# Reshaping a minibinder for a ribosomal subunit interface protein

The target is a bacterial ribosomal subunit interface protein, possibly just one domain of it.

Target sequence: MAEIKKTKTVKAKKEPVKSLPTNVIAKNLTDWEKKQFTDYLLKKETRIARLVKHFSEDSVLLTASIEKFEKHTAYKVVLKLAIPSETIIADESAHAITKGLDDTTDRLIAQLKKHMDKLKKK

The starting binder is a helical protein of 94 residues: DRAERAVAFLRRLFELIEERRRPFEDYVAALEAGREPSAGYSPEEAESDAAVHRFLIRLYRRYARSGRLSEEDKARYREVLPLYRLAERLIRAQ

Predicted starting complex, target first:
């Protein structure tokens, strides 16, 4: 069942982590691969959440998609971050789920930082 | 300010929904007719698209009396709500 999920913020000894509404789509993955993707995605959500911490939960949505292509054992990862001013999209392919997420997240964050820098000037 | 951002985001969600409108509508129509849905659109995608609709509806209701929604926003909402209600009922019946 696909749901928009809030990151649980139970970290009693730190500043509260703002939840990042996240929507996940997995195609051609086994249950174990999907769990690997979603578990590793939590780490990436934390990085993204810090960059958008000034938006409330009703002004941001992350959609994380992964599709496995069995012919070459490749994974295509897509991250789409919707904020009020723009929808930022990054995608990368890799032969491992974690590498696909790493590469796509790095690309998304680079684009997001560029976008935030433009907003600061104006 | 918070309301202005939320309304801008609501319009972003309308755009996201429009991008995926046809495959979502086709899926819901197939379920309604008792037909097999298209192979190119998964049940996981349908649940994800339904979740985006649910997010939009919740946001719309929160800001409905803010005075910031245009007539276009209200018209788009009137199109989205019936489709979501039908989709939710049919998907839950699975």
């Amino acid at each position: 069942m696909a749901e928009i999920k809030k990151t649980k913020t139970v970290k009693a000894k730190k500043e509260p982590v703002k939840s990042l509404p996240t929507n996940v789509i997995a195609k051609n993955l086994t249950d174990w691969e999907k769990k690997q993707f979603t578990d590793y995605l939590l780490k990436k959500e934390t990085r993204i959440a810090r960059l958008v911490k000034h938006f409330s939960e009703d002004s941001v949505l992350l959609t994380a998609s992964i599709e496995k292509f069995e012919k070459h054992t490749a994974y295509k990862v897509v991250l789409k971050l919707a904020i009020p001013s723009e929808t930022i999209i990054a995608d990368e392919s890799a032969h491992a789920i974690t590498k696909g997420l790493d590469d796509t997240t790095d690309r998304l964050i680079a684009q997001l930082k560029k976008h935030m820098d433009k907003l600061k000037k104006k | 300010d918070r309301a202005e951002r939320a309304v801008a985001f609501l319009r972003r969600l309308f755009e996201l929904i429009e991008e995926r409108r046809r495959p979502f509508e086709d899926y819901v129509a197939a379920l309604e007719a008792g037909r097999e849905p298209s192979a190119g659109y998964s049940p996981e995608e349908a649940e994800s698209d339904a979740a985006v609709h649910r997010f939009l509806i919740r946001l719309y209701r929160r800001y409905a009396r803010s005075g910031r929604l245009s007539e276009e926003d209200k018209a788009r909402y009137r199109e989205v709500l019936p489709l979501y209600r039908l989709a939710e009922r049919l998907i839950r019946a699975q």

The site combines strand residues, including the target's Asn23, Ile25, Lys27, Leu61 and Lys80, with loops around its Asp58 and Pro84. The binder's first two helices face this surface.

All structures and binding effects here are computed, not measured. Each variant is built on and compared with the current lead, initially the starting design.

## S48A and F55K

Predicted binding is improved with S48A and F55K, both in helix 2. Binder Ala48 gives up serine's side-chain hydrogen bond to target Asn23 but keeps the backbone one. Binder Lys55 trades phenylalanine's packing against target Pro21, Asp58 and Leu61 for a hydrogen bond to the target's Glu57 backbone. A flexible amine may suit this acidic loop. Both substitutions enter the lead.

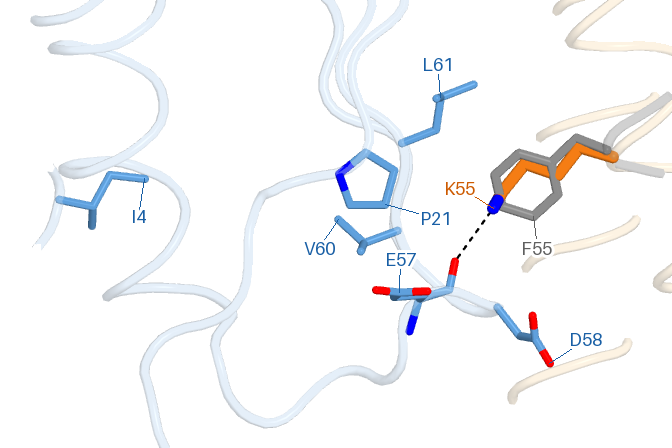
F55K near target Pro21, Glu57, Asp58 and Leu61, with the old side chain gray, the new one orange and target residues blue. Throughout, dashed lines are the polar contacts of just the one model drawn; the text follows the consensus of the predictions, so the two can differ.

## R5E, L16M, L81E and P82A

The variant with R5E, L16M, L81E and P82A comes out ahead in the prediction. In helix 1, binder Arg5 only packed on target Pro84, whereas Glu5 also reaches target Phe55 and Ser59 and hydrogen bonds to Ser56. Binder Met16 grazes the target, as leucine did, and the helix 3 substitutions make no lasting contact. Glu5 is a plausible contributor, though it is not isolated. All four carry forward.

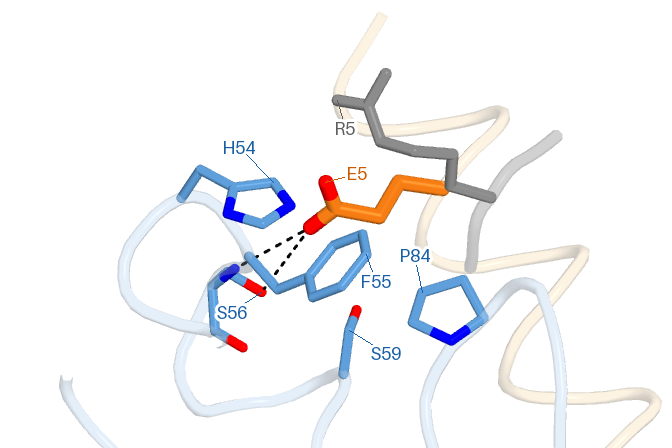
R5E beside target Phe55, Ser56, Ser59 and Pro84.

## R2E, L10F, A48S and L59Y

Combining R2E, L10F, A48S and L59Y is computed to be strongly unfavorable. Binder Glu2 loses arginine's contact with target Ser56, and Ser48 lacks the backbone bond to target Asn23. Binder Tyr59 gains a hydrogen bond to target Ser59, apparently too little compensation, while position 10 stays off the interface.

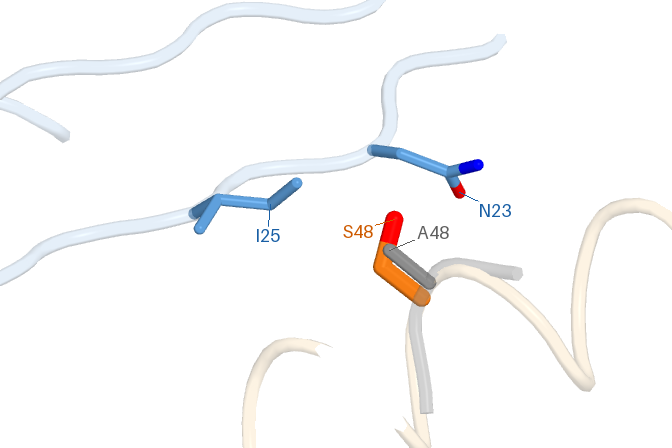
A48S next to target Asn23 and Ile25.

## R2K and R12Q

With R2K and R12Q, predicted binding is reduced. Binder Lys2 no longer rests on target Ser56. In helix 1, Gln12 bonds to target Thr87 in place of arginine's bonds to the Pro84 and Ser85 backbone, perhaps a less useful hold on that loop.

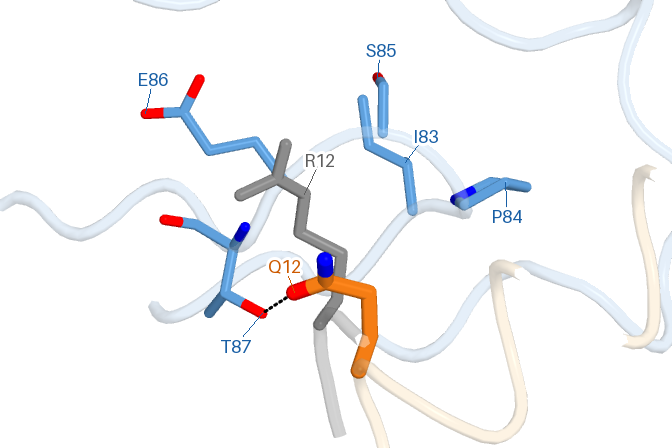
R12Q along the target's Ile83 to Thr87.

## F9Y and E44I

F9Y with E44I falls far behind in the prediction, and no reliable pose emerges. In the lead, binder Phe9 nestles between the target's Asp58–Val60 and Ala82–Pro84, where an added hydroxyl may fit poorly. Isoleucine also cannot reproduce the salt bridge from binder Glu44, in helix 2, to target Lys34.

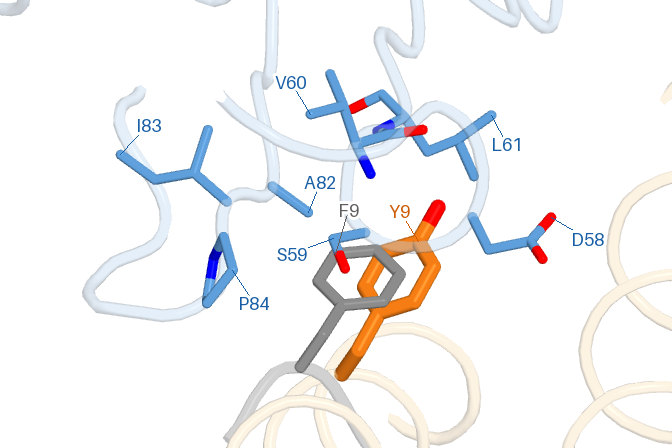
F9Y among target Val60, Leu61, Ala82 and Pro84.

## F9S and E44F

Pairing F9S with E44F sharply reduces predicted binding, again leaving the pose uncertain. Serine removes most of the binder's nonpolar bulk at position 9, and phenylalanine removes the charge at 44. Either could be responsible.

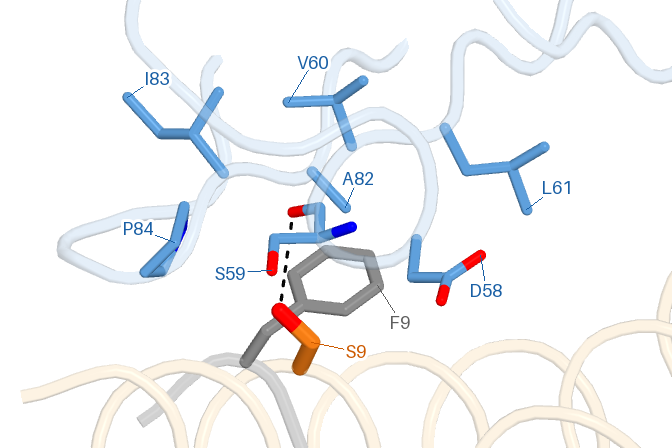
F9S facing target Val60, Leu61, Ala82 and Pro84.

## R12A and E19R

The computed effect of R12A and E19R is very unfavorable. Binder Ala12 only brushes the loop that arginine hydrogen bonded. Further along helix 1, Arg19 abolishes glutamate's salt bridge with target Lys80, a likely cost of reversing the charge.

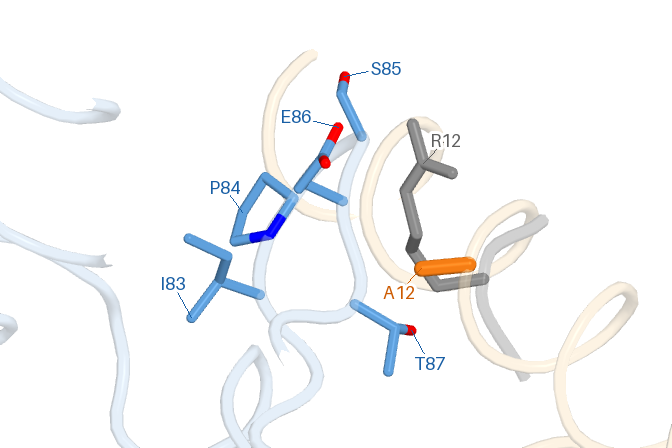
R12A opposite the target's Ile83 to Thr87.

## E44M and L59R

E44M plus L59R comes out well behind in the prediction. Binder Met44 still packs on target Ile25 and Ala26, but loses the Ala26 backbone bond and the Lys34 salt bridge. Binder Arg59 adds a salt bridge to target Asp58, where leucine simply packed. A new charge pair does not guarantee a gain.

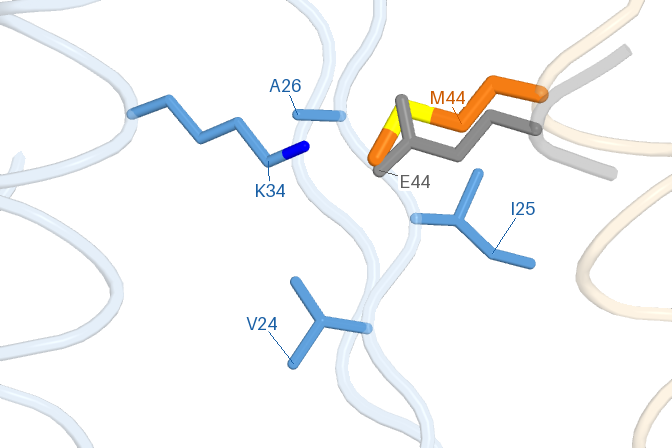
E44M near target Ile25, Ala26 and Lys34.

## F9A and R12A

Predicted binding is reduced by F9A and R12A. Binder Ala9 retains only target Ser59 and Pro84 as partners, and Ala12 loses arginine's bonds. New backbone bonds from binder Ala8 to target Ser85 and from Ala12 to target Thr87 may cushion the loss.

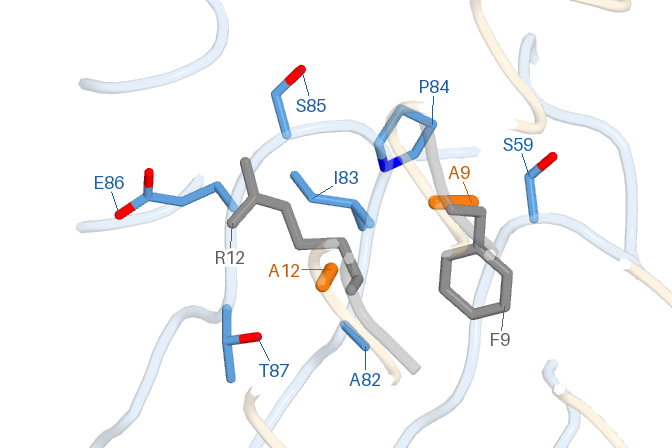
F9A and R12A with target Ser59 and Ala82 to Thr87.

## R12K, E45R, L59A and R62Q

Together, R12K, E45R, L59A and R62Q are computed to be highly unfavorable, with no dependable pose. Helix 2 loses the charges that paired binder Glu45 with target Lys27 and binder Arg62 with target Asp58. That may outweigh the shortening at positions 12 and 59.

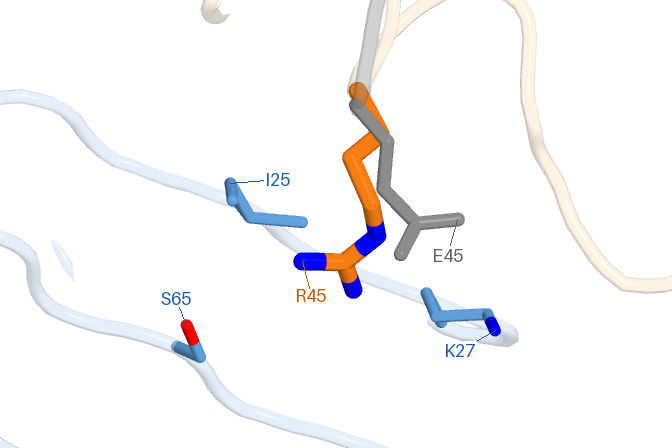
E45R near target Ile25, Lys27 and Ser65, with the variant laid onto the earlier design's pose.

## M16K and R62K

M16K and R62K leave predicted binding greatly reduced. Binder Lys62 preserves the salt bridge to target Asp58. Binder Lys16, however, leaves the largely nonpolar patch at target Leu61, Thr63 and Ala82, while binder Glu5 and Ala8 lose their packing on target Pro84. A charge at 16 may unsettle helix 1.

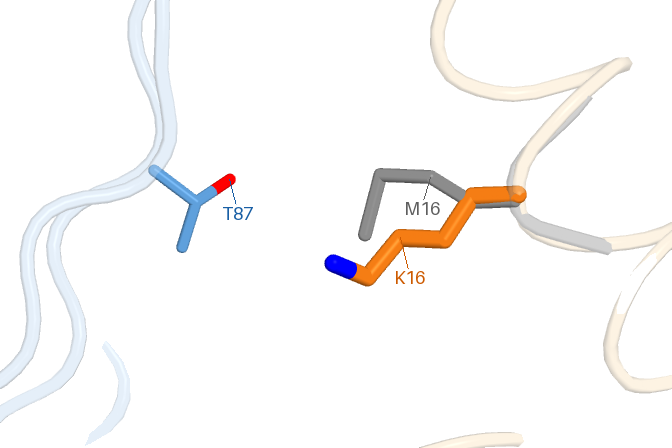
M16K near target Thr87, with the old binder laid onto the new pose.

## L13Y and A48L

The prediction puts L13Y with A48L far behind. Binder Tyr13, in helix 1, packs more fully on target Leu61. But binder Leu48 loses the backbone bond to target Asn23, and binder Glu44 loses its polar contacts. The extra bulk may hold helix 2 away from the strand.

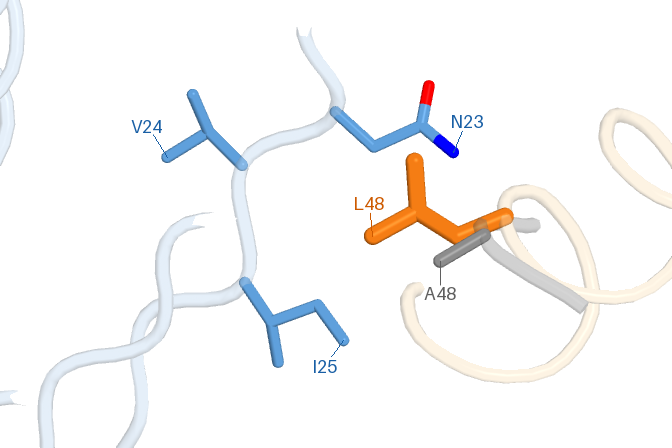
A48L against target Asn23, Val24 and Ile25.

## E5R and E44R

Reversing charges with E5R and E44R is strongly unfavorable in the computation. Binder Arg5 loses glutamate's hydrogen bonds to target Ser56. Binder Arg44 pairs with target Asp31 but sits close to target Lys34, probably turning attraction into repulsion.

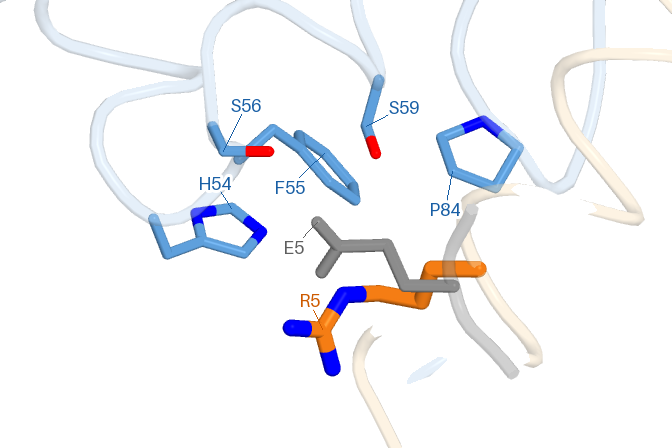
E5R beside target Phe55, Ser56, Ser59 and Pro84.

## E5P, A6L, E44R and R62K

Predicted binding is much reduced with E5P, A6L, E44R and R62K, and the binder cannot be placed with confidence. Proline removes binder Glu5's hydrogen bonding and may distort helix 1, while Leu6 adds bulk near target Ser59. The substitutions at 44 and 62 have each already appeared in a variant that fell behind.

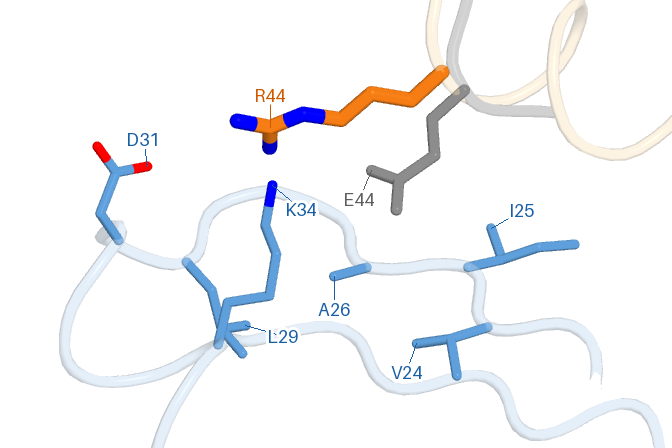
E44R near target Ala26, Asp31 and Lys34.

## E5A, A48S, K55F and L59Y

The set E5A, A48S, K55F and L59Y comes out far behind in the prediction. The pose shifts as binder Phe55 spreads over the target's Asp58–Leu61 and binder Tyr59 moves to target Ser59. Binder Ala5 disengages, Ser48 lacks the bond to target Asn23, and Phe9 loses some packing. The added aromatic contact seems not to repay these losses.

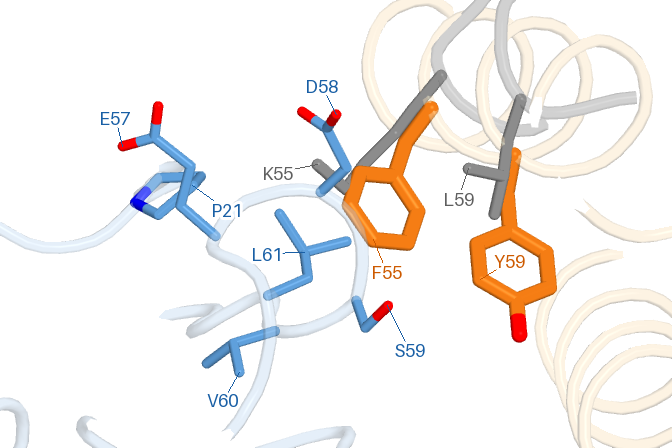
K55F and L59Y with target Pro21 and Glu57 to Leu61.

## F9M and G40V

Predicted binding is essentially unchanged by F9M and G40V. Binder Met9 keeps phenylalanine's partners except target Asp58, suggesting that a flexible nonpolar chain can fill this space. In a binder loop, Val40 makes a backbone bond to target Lys27, which glycine only grazed. Neither substitution is adopted.

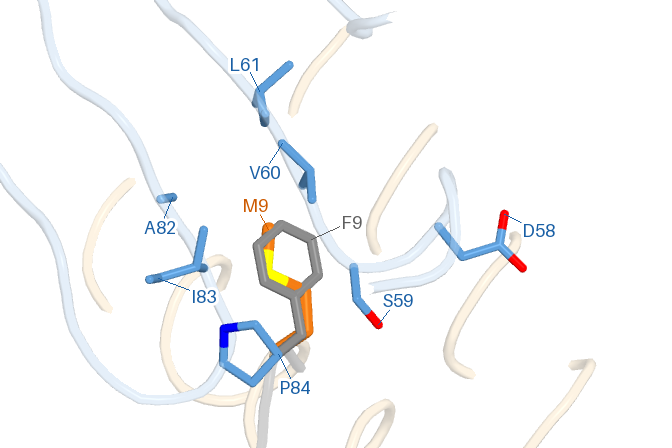
F9M among target Ser59, Val60 and Ala82 to Pro84.

## F9L, R12A, A48L and K55S

F9L, R12A, A48L and K55S are computed to be severely unfavorable, yielding no trustworthy pose. The binder's positions 9, 12 and 55 all shrink while 48 grows beside the target strand, so no single cause can be identified.

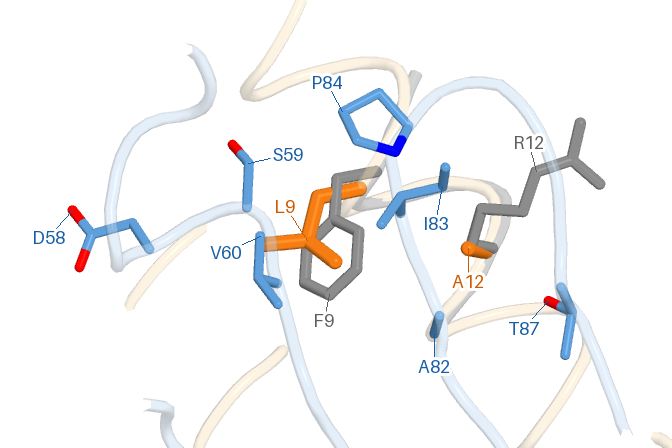
F9L and R12A near target Val60, Ala82, Pro84 and Thr87, with the variant laid onto the earlier design's pose.

## R12T and L59V

With R12T and L59V, predicted binding is improved. Binder Thr12 packs on target Ala82 and hydrogen bonds to the backbone of Ile83, Ser85 and Glu86, while binder Ala8 gains a backbone bond to target Ser85. A short hydroxyl-bearing side chain may let the loop settle closer while still bonding to it. Binder Val59 keeps leucine's contact with target Asp58, and Glu44 loses its polar contacts. Both substitutions join the lead.

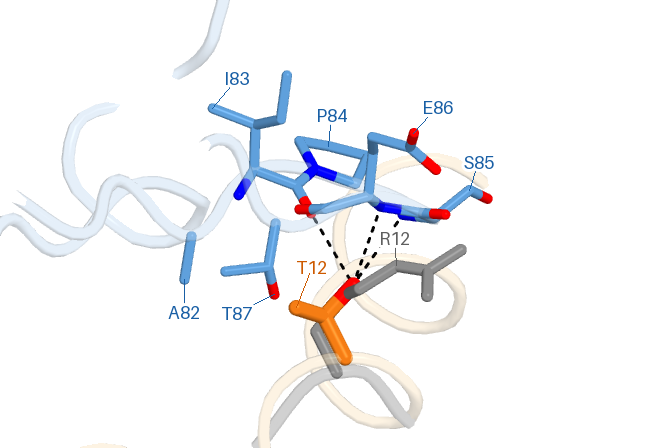
R12T along the target's Ala82 to Thr87.

## The resulting design

The best design carries R5E, R12T, L16M, S48A, F55K, L59V, L81E and P82A. It comes out far ahead of the start in the prediction, with a confidently modelled interface.

Final sequence: DRAEEAVAFLRTLFEMIEERRRPFEDYVAALEAGREPSAGYSPEEAEADAAVHRKLIRVYRRYARSGRLSEEDKARYREVEALYRLAERLIRAQ

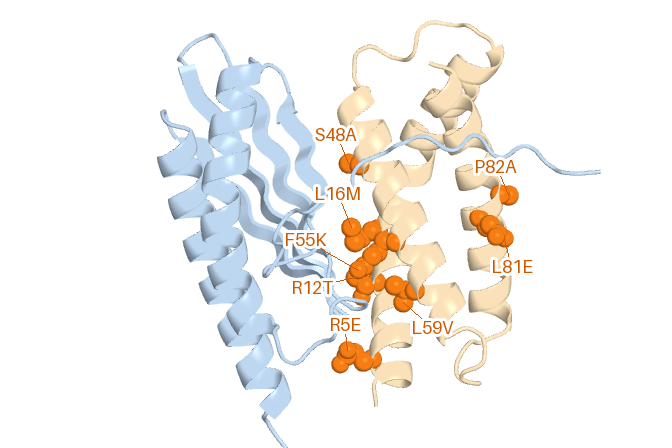
The final complex, with the target pale blue, the binder pale orange and side chains that differ from the start as orange spheres.

## What this target wants

Because substitutions came in groups, individual preferences are inferences. On binder helix 1, the predictions favor a large nonpolar residue at 9, phenylalanine or methionine, between the target's loops. Around it, they favor Glu5 bonding near target Ser56, Thr12 bonding to the target's Ile83–Glu86 backbone, and a nonpolar residue at 16.

On helix 2, they favor a small Ala48 against target Asn23 and Ile25, Lys55 reaching the target's Glu57 and Val60 backbone, and a modest aliphatic residue at 59. Complementary charges complete the interface: binder Glu19 with target Lys80, Glu45 with target Lys27, and Arg62 with target Asp58.

The predictions argue against reversing those charges, putting a small or polar residue at binder position 9, or adding bulk at 48 or 59. They also favor keeping binder Glu44: every variant replacing it falls far behind, although its salt bridge is absent from the final model.